Biochemist: The target is a DUF2513 domain-containing protein from Ligilactobacillus salivarius: MTPENYFNLCNLLIKTINDFYIRDRDTLLLKIKNNDLIVTLSKEISPLMLEQQIDNILMDMINIGLINGSATSTKMRPIFTFRGLTSKGMEYISSINSNTIKNKMKKAIHDEGLPLTIPSLLKVLGKTIC

The starting binder is an antibody Fv, numbered sequentially along each chain: VH: QVQLVQSGAEVRKPGASVTVSCKTSGYTFTKYDIVWVRQAPGQGLEWMGVIAPSDGKTYFAQKFKGRVTLTRDTSTSTVFMELSSLRSDDTAIYYCARPFFGEEIGPSGGKIGFWGQGTLVTVSS VL: DIVMTQSPLSLPVTPGEAASISCRSSQSLSEGSLFTYLDWYLQKPGQSPQLLIYLASQRFTGVPHRFSGSGSGTEFTLKISRVEAEDVGVYYCMQSYSDTTFGQGTKVEIK

Folding the sequences together gives this model.
Amino acid sequence: MTPENYFNLCNLLIKTINDFYIRDRDTLLLKIKNNDLIVTLSKEISPLMLEQQIDNILMDMINIGLINGSATSTKMRPIFTFRGLTSKGMEYISSINSNTIKNKMKKAIHDEGLPLTIPSLLKVLGKTIC
Amino acid sequence: QVQLVQSGAEVRKPGASVTVSCKTSGYTFTKYDIVWVRQAPGQGLEWMGVIAPSDGKTYFAQKFKGRVTLTRDTSTSTVFMELSSLRSDDTAIYYCARPFFGEEIGPSGGKIGFWGQGTLVTVSS
Amino acid sequence: DIVMTQSPLSLPVTPGEAASISCRSSQSLSEGSLFTYLDWYLQKPGQSPQLLIYLASQRFTGVPHRFSGSGSGTEFTLKISRVEAEDVGVYYCMQSYSDTTFGQGTKVEIK
């Protein structure tokens, strides 16, 4: 997965949770399954890998404090509960709603070759805002 | 062109071990998993396991854990399947195969787009 | 383990007729997922298996459009709109939702 596609996927997930008041993983996946980004990614990487990446992103967003929620491991698929975004999550969405900031982030992510993680995205966002 | 070419037929006695090789060409060896599937005479297909050639990680169906070993040699783009403690019901054609998506490993080894020619292993007393 | 059950096990057909093969899973192949993890394979006489359909309904490259897959959850169908002589062989469904298991096969032969 390219760094730009990872960034776009993270934005799709957090915006969808916020804008549609999504409360669980299965509802989130149903909402996004036909999104152009998801369709494009499904032709480029394995479906299992894409689902694992989504689960990792959601877990990171909860752990780093963008999303108010919890995750429970199971033998099959993890269970997520979402209770909206934190103040930090709302600040993230406000920042990437600016096309100027979003485009600067895409360029910085492309140029720096950062690891595909939420902490790395937040570092780049902090630099871009300043 | 993607090709998977397997070693020739083998005959073994019960209790022995057998190794089948799968030499790949026409693609970047380390970017795609190799899946192993077998088919007993007159029977259906049975998924055995998978290896990621980049780091050598493996997954096996529960039935084969402890008896199957998958290894690879990146310098020759070859995967090896060893089945130990052979029984007469291990008589089958053994296939190596590659998914058409890259870098997939785990208990879900679907979308198997490229298949070797098969290797008959006969276990008889 | 997810059990895959095919029906019928033997399917004699006349060339030019439609054919339909069913596959049922003991568990949902799509619950909690973006995709439906069901493949269809054809093994022609004396050949290695070949992929026909993946993700329940997607044709693999080079597969004729007379082959179509449908279904979700636990019930799946492979249809051949006009059977040709080259379509004989054994058809397998395979799930990759949790581990990987094949159906027992459906032998299609010319009547």

Where do they meet?

Structural biologist: On a mostly helical surface. Light-chain CDR-L1 lies against the target's R25 to K33 and around P47 and E51, while CDR-L3 reaches M76 and R77. Heavy-chain CDR-H3 covers the target from K43 to P47. These structures and binding effects are all model predictions, so experiments could tell a different story.

Biochemist: What does light-chain S33M + Y37W do?

Structural biologist: Predicted affinity falls sharply. In the baseline, both residues hydrogen-bond to the target's E51, and Y37 also rests against P47. The mutant cannot be placed reliably. Losing both hydroxyls beside a carboxylate is a plausible cause, though the edits' shares are unknown.

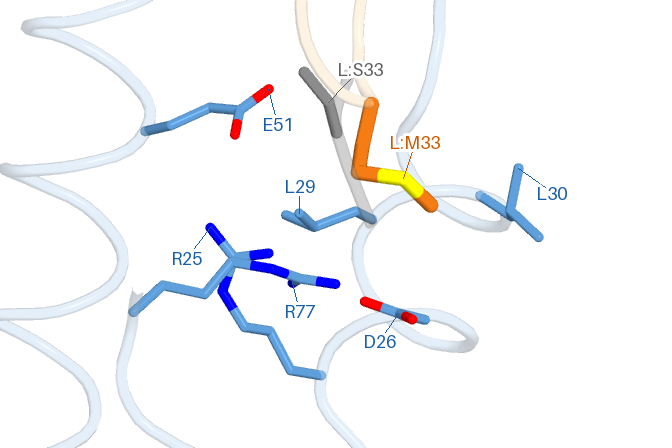
Light-chain S33M near the target's R25, L29 and E51, with the old side chain gray, the new one orange and target residues blue. In every panel, a dashed line is a polar contact in that particular model; the text counts only contacts that most of the models share.

Biochemist: And light-chain L34M + Y97Q?

Structural biologist: Predicted affinity decreases. L34 normally nestles among the target's L29, I32, K33, L50 and E51, while Y97 lies against M76 and R77. The mutant's pose is uncertain. A more flexible chain at 34 or the missing ring at 97 could be responsible.

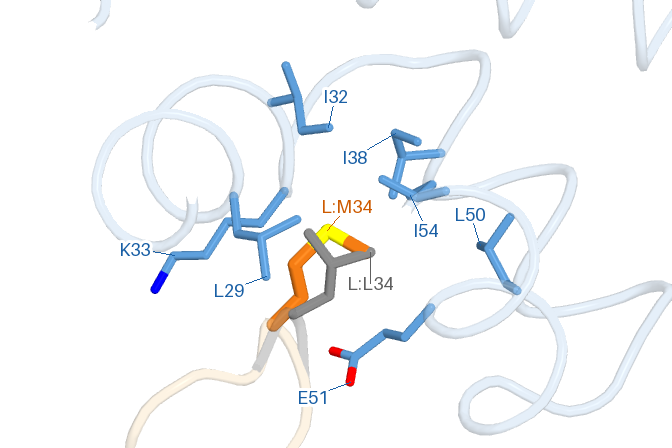
Light-chain L34M among the target's L29, I32, K33 and L50.

Biochemist: How about light-chain S33E + Y37F?

Structural biologist: The predicted effect is strongly negative, and no dependable pose emerges. Phenylalanine lacks the hydroxyl that bonds to the target's E51, and glutamate replaces another donor with a like charge. Either could hurt.

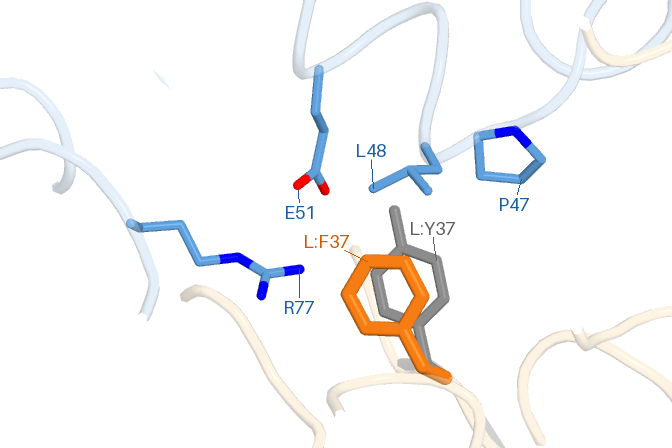
Light-chain Y37F, laid onto the earlier pose, near the target's P47 and E51.

Biochemist: What happens with light-chain F35E?

Structural biologist: There is a large fall in predicted affinity. The baseline ring sits against the target's S42, P47 and L50, whereas the mutant has no clear placement. A carboxylate is probably a poor substitute on this largely nonpolar patch.

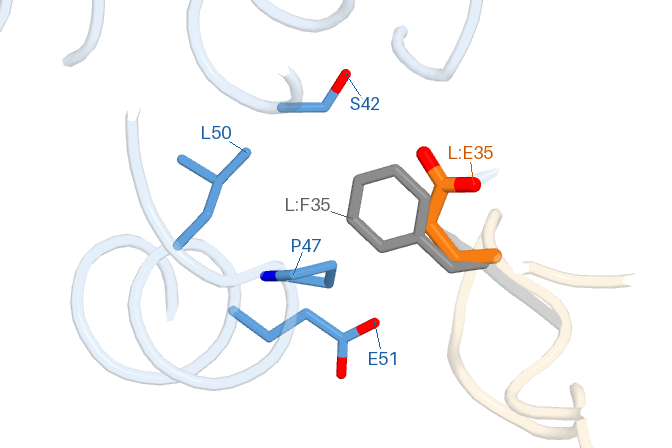
Light-chain F35E, laid onto the earlier pose, beside the target's S42, P47 and L50.

Biochemist: And light-chain L29V?

Structural biologist: Predicted affinity rises, and this mutant becomes the baseline. Neither leucine nor valine makes lasting contact with the target, but light-chain F35 now also touches the target's E51. The smaller residue may let CDR-L1 settle differently, although the contacts alone don't establish that.

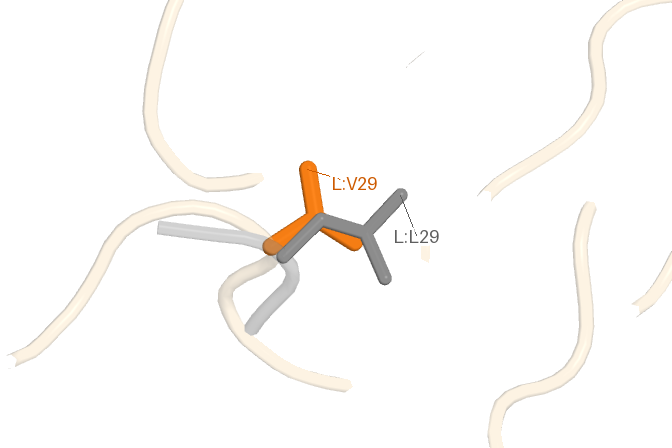
Light-chain L29V, with no target residue close enough to draw.

Biochemist: What about heavy-chain F101H + light-chain G32D?

Structural biologist: Predicted affinity decreases steeply. F101 covers the target's I45, S46 and P47, and G32 bonds through its backbone to R25. The mutant's pose is unresolved. Histidine is more polar and aspartate restricts the backbone more than glycine, but I can't separate their effects.

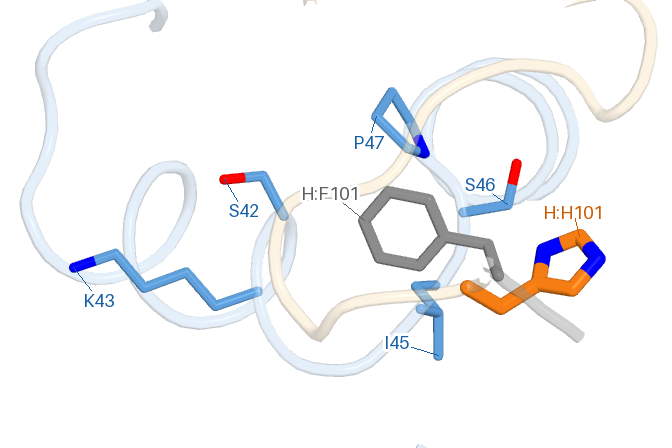
Heavy-chain F101H, laid onto the earlier pose, near the target's I45, S46 and P47.

Biochemist: How does light-chain L34F fare?

Structural biologist: Predicted affinity falls a long way. Leucine fits among the target's L29, I32, K33 and I38, with its backbone bonded to E51. With phenylalanine, no trustworthy pose remains. Both are hydrophobic, which suggests that shape matters here and the ring is too bulky.

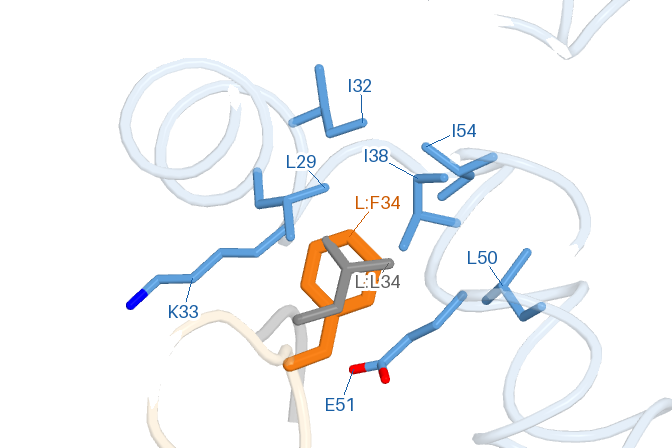
Light-chain L34F among the target's L29, I32, K33 and I38.

Biochemist: And light-chain Y37F + L55F?

Structural biologist: The predicted effect is large and negative. Both original residues touch the target's P47, and the mutant cannot be positioned with confidence. It may suffer from losing the hydroxyl bonded to E51, from crowding beside P47, or both.

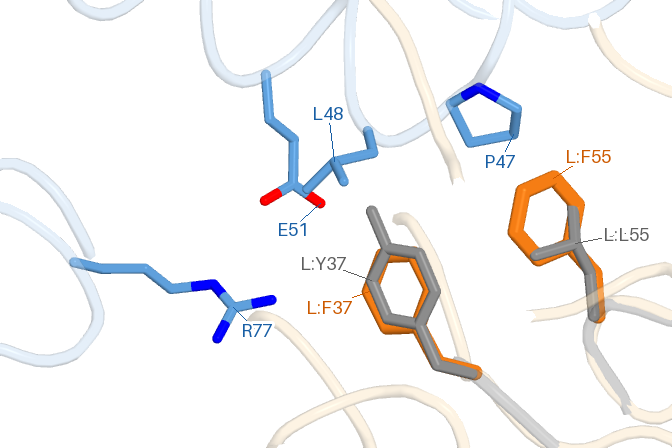
Light-chain Y37F + L55F, laid onto the earlier pose, near the target's P47, L48 and E51.

Biochemist: What comes of light-chain L34N + Y97E?

Structural biologist: A steep decrease in predicted affinity, with no settled pose. A polar amide replaces the leucine in the pocket by the target's L29 and I38, and a carboxylate replaces the ring against M76 and R77. Glutamate might pair with that arginine, but any benefit evidently fails to offset the losses.

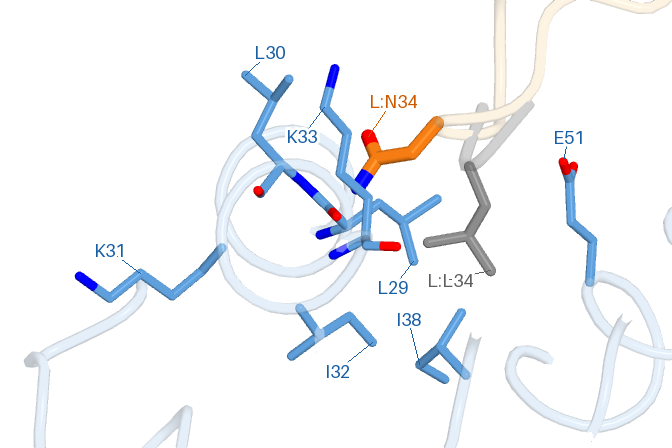
Light-chain L34N, laid onto the earlier pose, near the target's L29, I32 and I38.

Biochemist: What about heavy-chain G106T + K111Q?

Structural biologist: Predicted affinity increases, so both edits join the baseline. T106 grazes the target's Q52, where glycine had no stable contact. Q111 only brushes P47, which the lysine leaned against, and light-chain Y37 loses its close packing with E51. These contacts don't explain the gain, and neither edit can take sole credit.

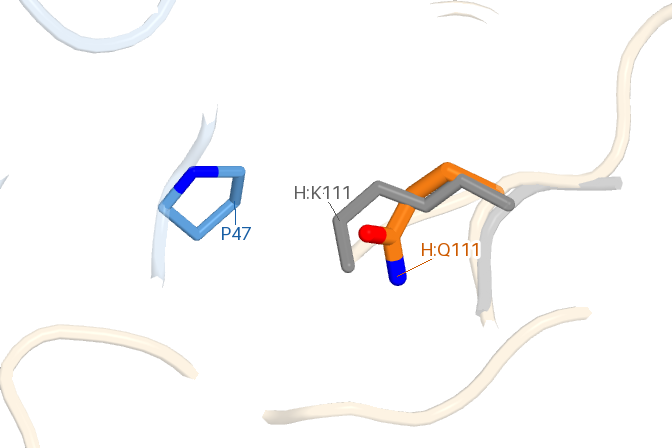
Heavy-chain K111Q beside the target's P47.

Biochemist: And light-chain G32E?

Structural biologist: Predicted affinity falls. The backbone bond to the target's R25 survives, but the new side chain presses against D26, bringing two negative charges together. Repulsion may contribute, as may the loss of glycine's backbone freedom.

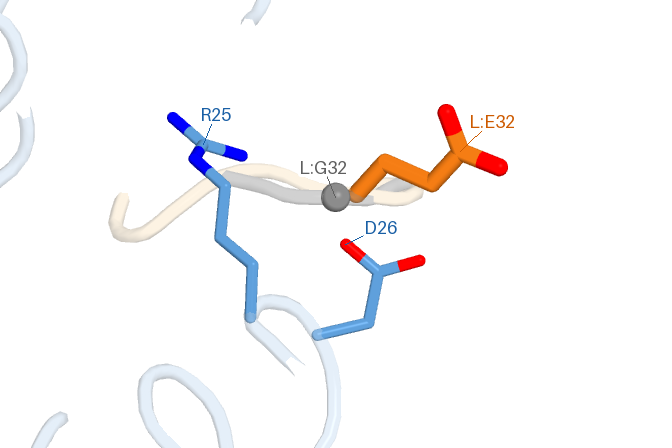
Light-chain G32E next to the target's R25 and D26.

Biochemist: What does heavy-chain F101A do?

Structural biologist: Its predicted effect is negative. Phenylalanine spans the target's I45, S46 and P47, while alanine keeps only I45. The ring's broad coverage of this loop seems to matter.

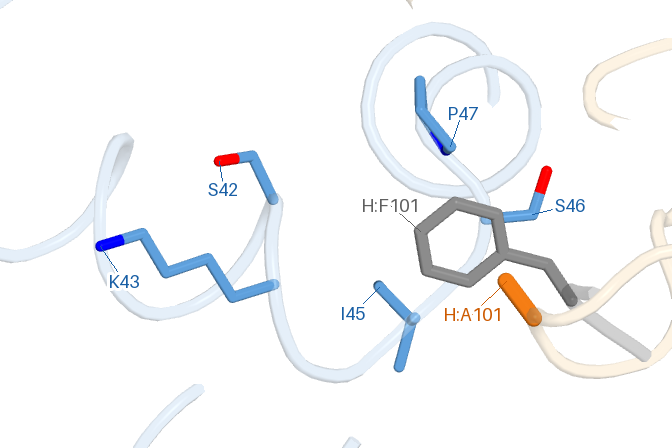
Heavy-chain F101A by the target's I45, S46 and P47.

Biochemist: How about heavy-chain E103Q + light-chain Q58R?

Structural biologist: Predicted affinity rises, making this the new baseline. Q58 had no consistent contact, but the longer arginine hydrogen-bonds to both the side chain and backbone of the target's S42. Position 103 just skims M49 either way. Elsewhere, heavy-chain E104 gains contact with the target's L48, the heavy-chain I105 backbone bonds to Q52, and light-chain Y37 bonds to the L48 backbone. The arginine is a tempting explanation, but removing a charge from CDR-H3 could matter too.

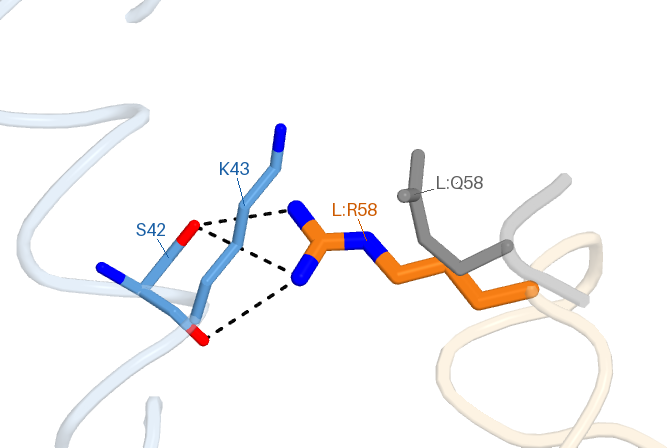
Light-chain Q58R near the target's S42 and K43.

Biochemist: And heavy-chain F101Y + light-chain G32Y?

Structural biologist: Predicted affinity decreases. Y101 keeps the phenylalanine's contacts, now running from the target's K43 to P47, and adds a hydrogen bond to the S42 backbone. Y32 keeps the R25 bond and adds contact with D26. These added contacts don't account for the loss. Every mutant replacing G32 has lower predicted affinity, so glycine may suit that loop, but this pair doesn't isolate it.

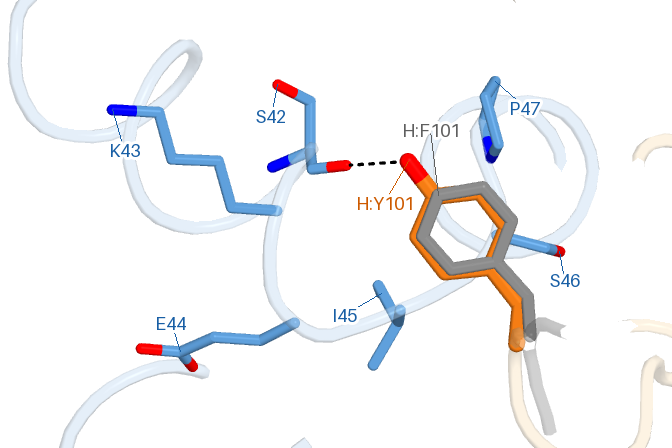
Heavy-chain F101Y along the target's S42 to P47.

Biochemist: What about light-chain L34N alone?

Structural biologist: Predicted affinity falls heavily, and the pose becomes uncertain. Leucine's contacts include the target's L29, K33 and I38. Asparagine is similar in size but polar, so together with L34F this suggests the pocket needs both nonpolar character and the right shape.

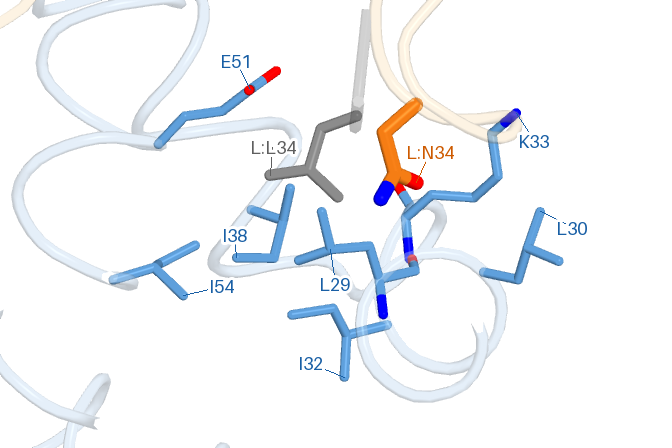
Light-chain L34N, laid onto the earlier pose, among the target's L29, K33 and I38.

Biochemist: And light-chain Y37V?

Structural biologist: The predicted effect is negative. Tyrosine lies against the target's P47, L48 and E51, hydrogen-bonding to the first two backbones and to E51. Valine holds none of these contacts, presumably because it lacks both the reach and the hydroxyl.

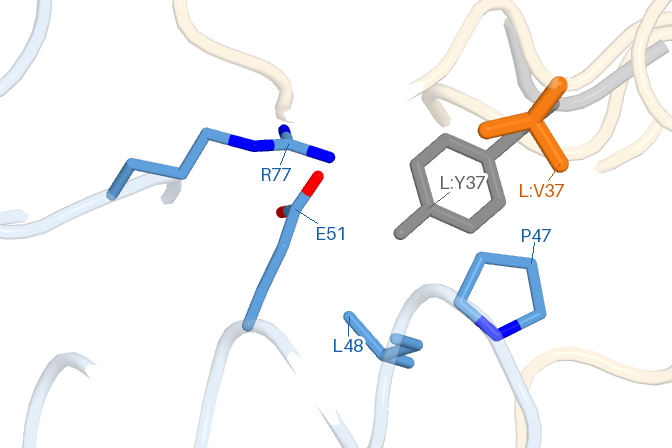
Light-chain Y37V near the target's P47, L48 and E51.

Biochemist: What happens with light-chain L55F alone?

Structural biologist: Predicted affinity decreases sharply. Leucine rests against the target's P47, while the mutant has no reliable pose. Several binder residues converge on that proline, so there may be no room for another ring. This edit could also explain the result for Y37F + L55F by itself.

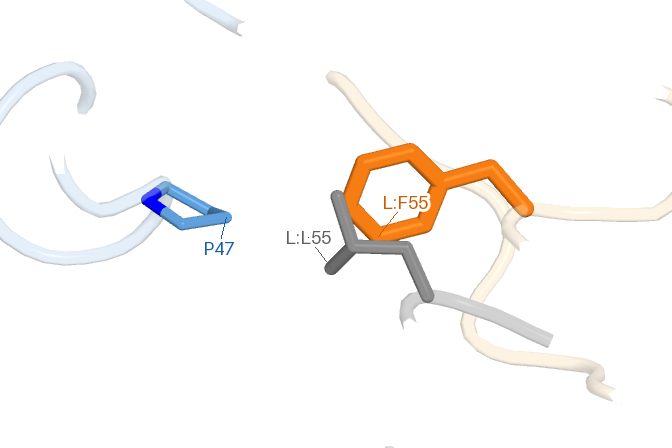
Light-chain L55F beside the target's P47.

Biochemist: Which design comes out best overall?

Structural biologist: The one carrying heavy-chain E103Q + G106T + K111Q and light-chain L29V + Q58R. Its predicted affinity is far above the start's, and its interface is modelled confidently. Its sequence is: VH: QVQLVQSGAEVRKPGASVTVSCKTSGYTFTKYDIVWVRQAPGQGLEWMGVIAPSDGKTYFAQKFKGRVTLTRDTSTSTVFMELSSLRSDDTAIYYCARPFFGQEITPSGGQIGFWGQGTLVTVSS VL: DIVMTQSPLSLPVTPGEAASISCRSSQSVSEGSLFTYLDWYLQKPGQSPQLLIYLASRRFTGVPHRFSGSGSGTEFTLKISRVEAEDVGVYYCMQSYSDTTFGQGTKVEIK

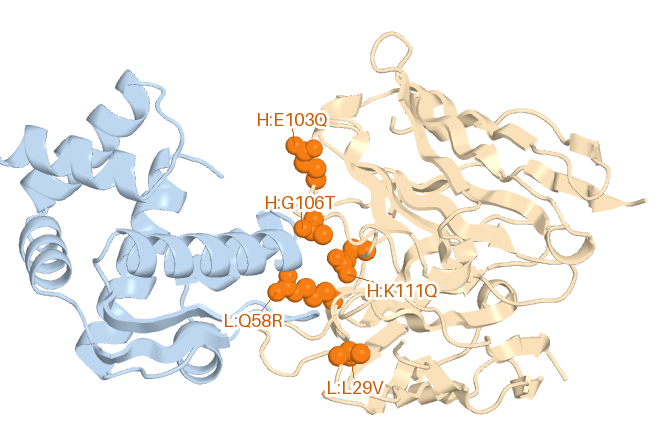
The final complex, with the target pale blue, the binder pale orange and side chains that differ from the start as orange spheres.

Biochemist: So what does this target want from a binder?

Structural biologist: The predictions favor a snug, largely nonpolar collar around the target's P47: aromatic rings at heavy-chain F101 and light-chain F35 and Y37, with leucine at light-chain 55. They also favor leucine at light-chain 34, in the pocket by the target's L29 and I38, and glycine at light-chain 32, next to R25 and D26.

The best design offers the target's E51 hydroxyls from light-chain S33 and Y37, lays light-chain Y97 against M76 and R77, and reaches S42 with light-chain R58, though the evidence for S33, Y97 and R58 comes only from paired edits. The predicted gains come from residues at the rim or away from the target, with the core left intact. In the light chain, the predictions argue against acids at 32 or 35, a polar residue at 34, and bulky rings at 34 or 55. They also disfavor shrinking light-chain Y37 or heavy-chain F101.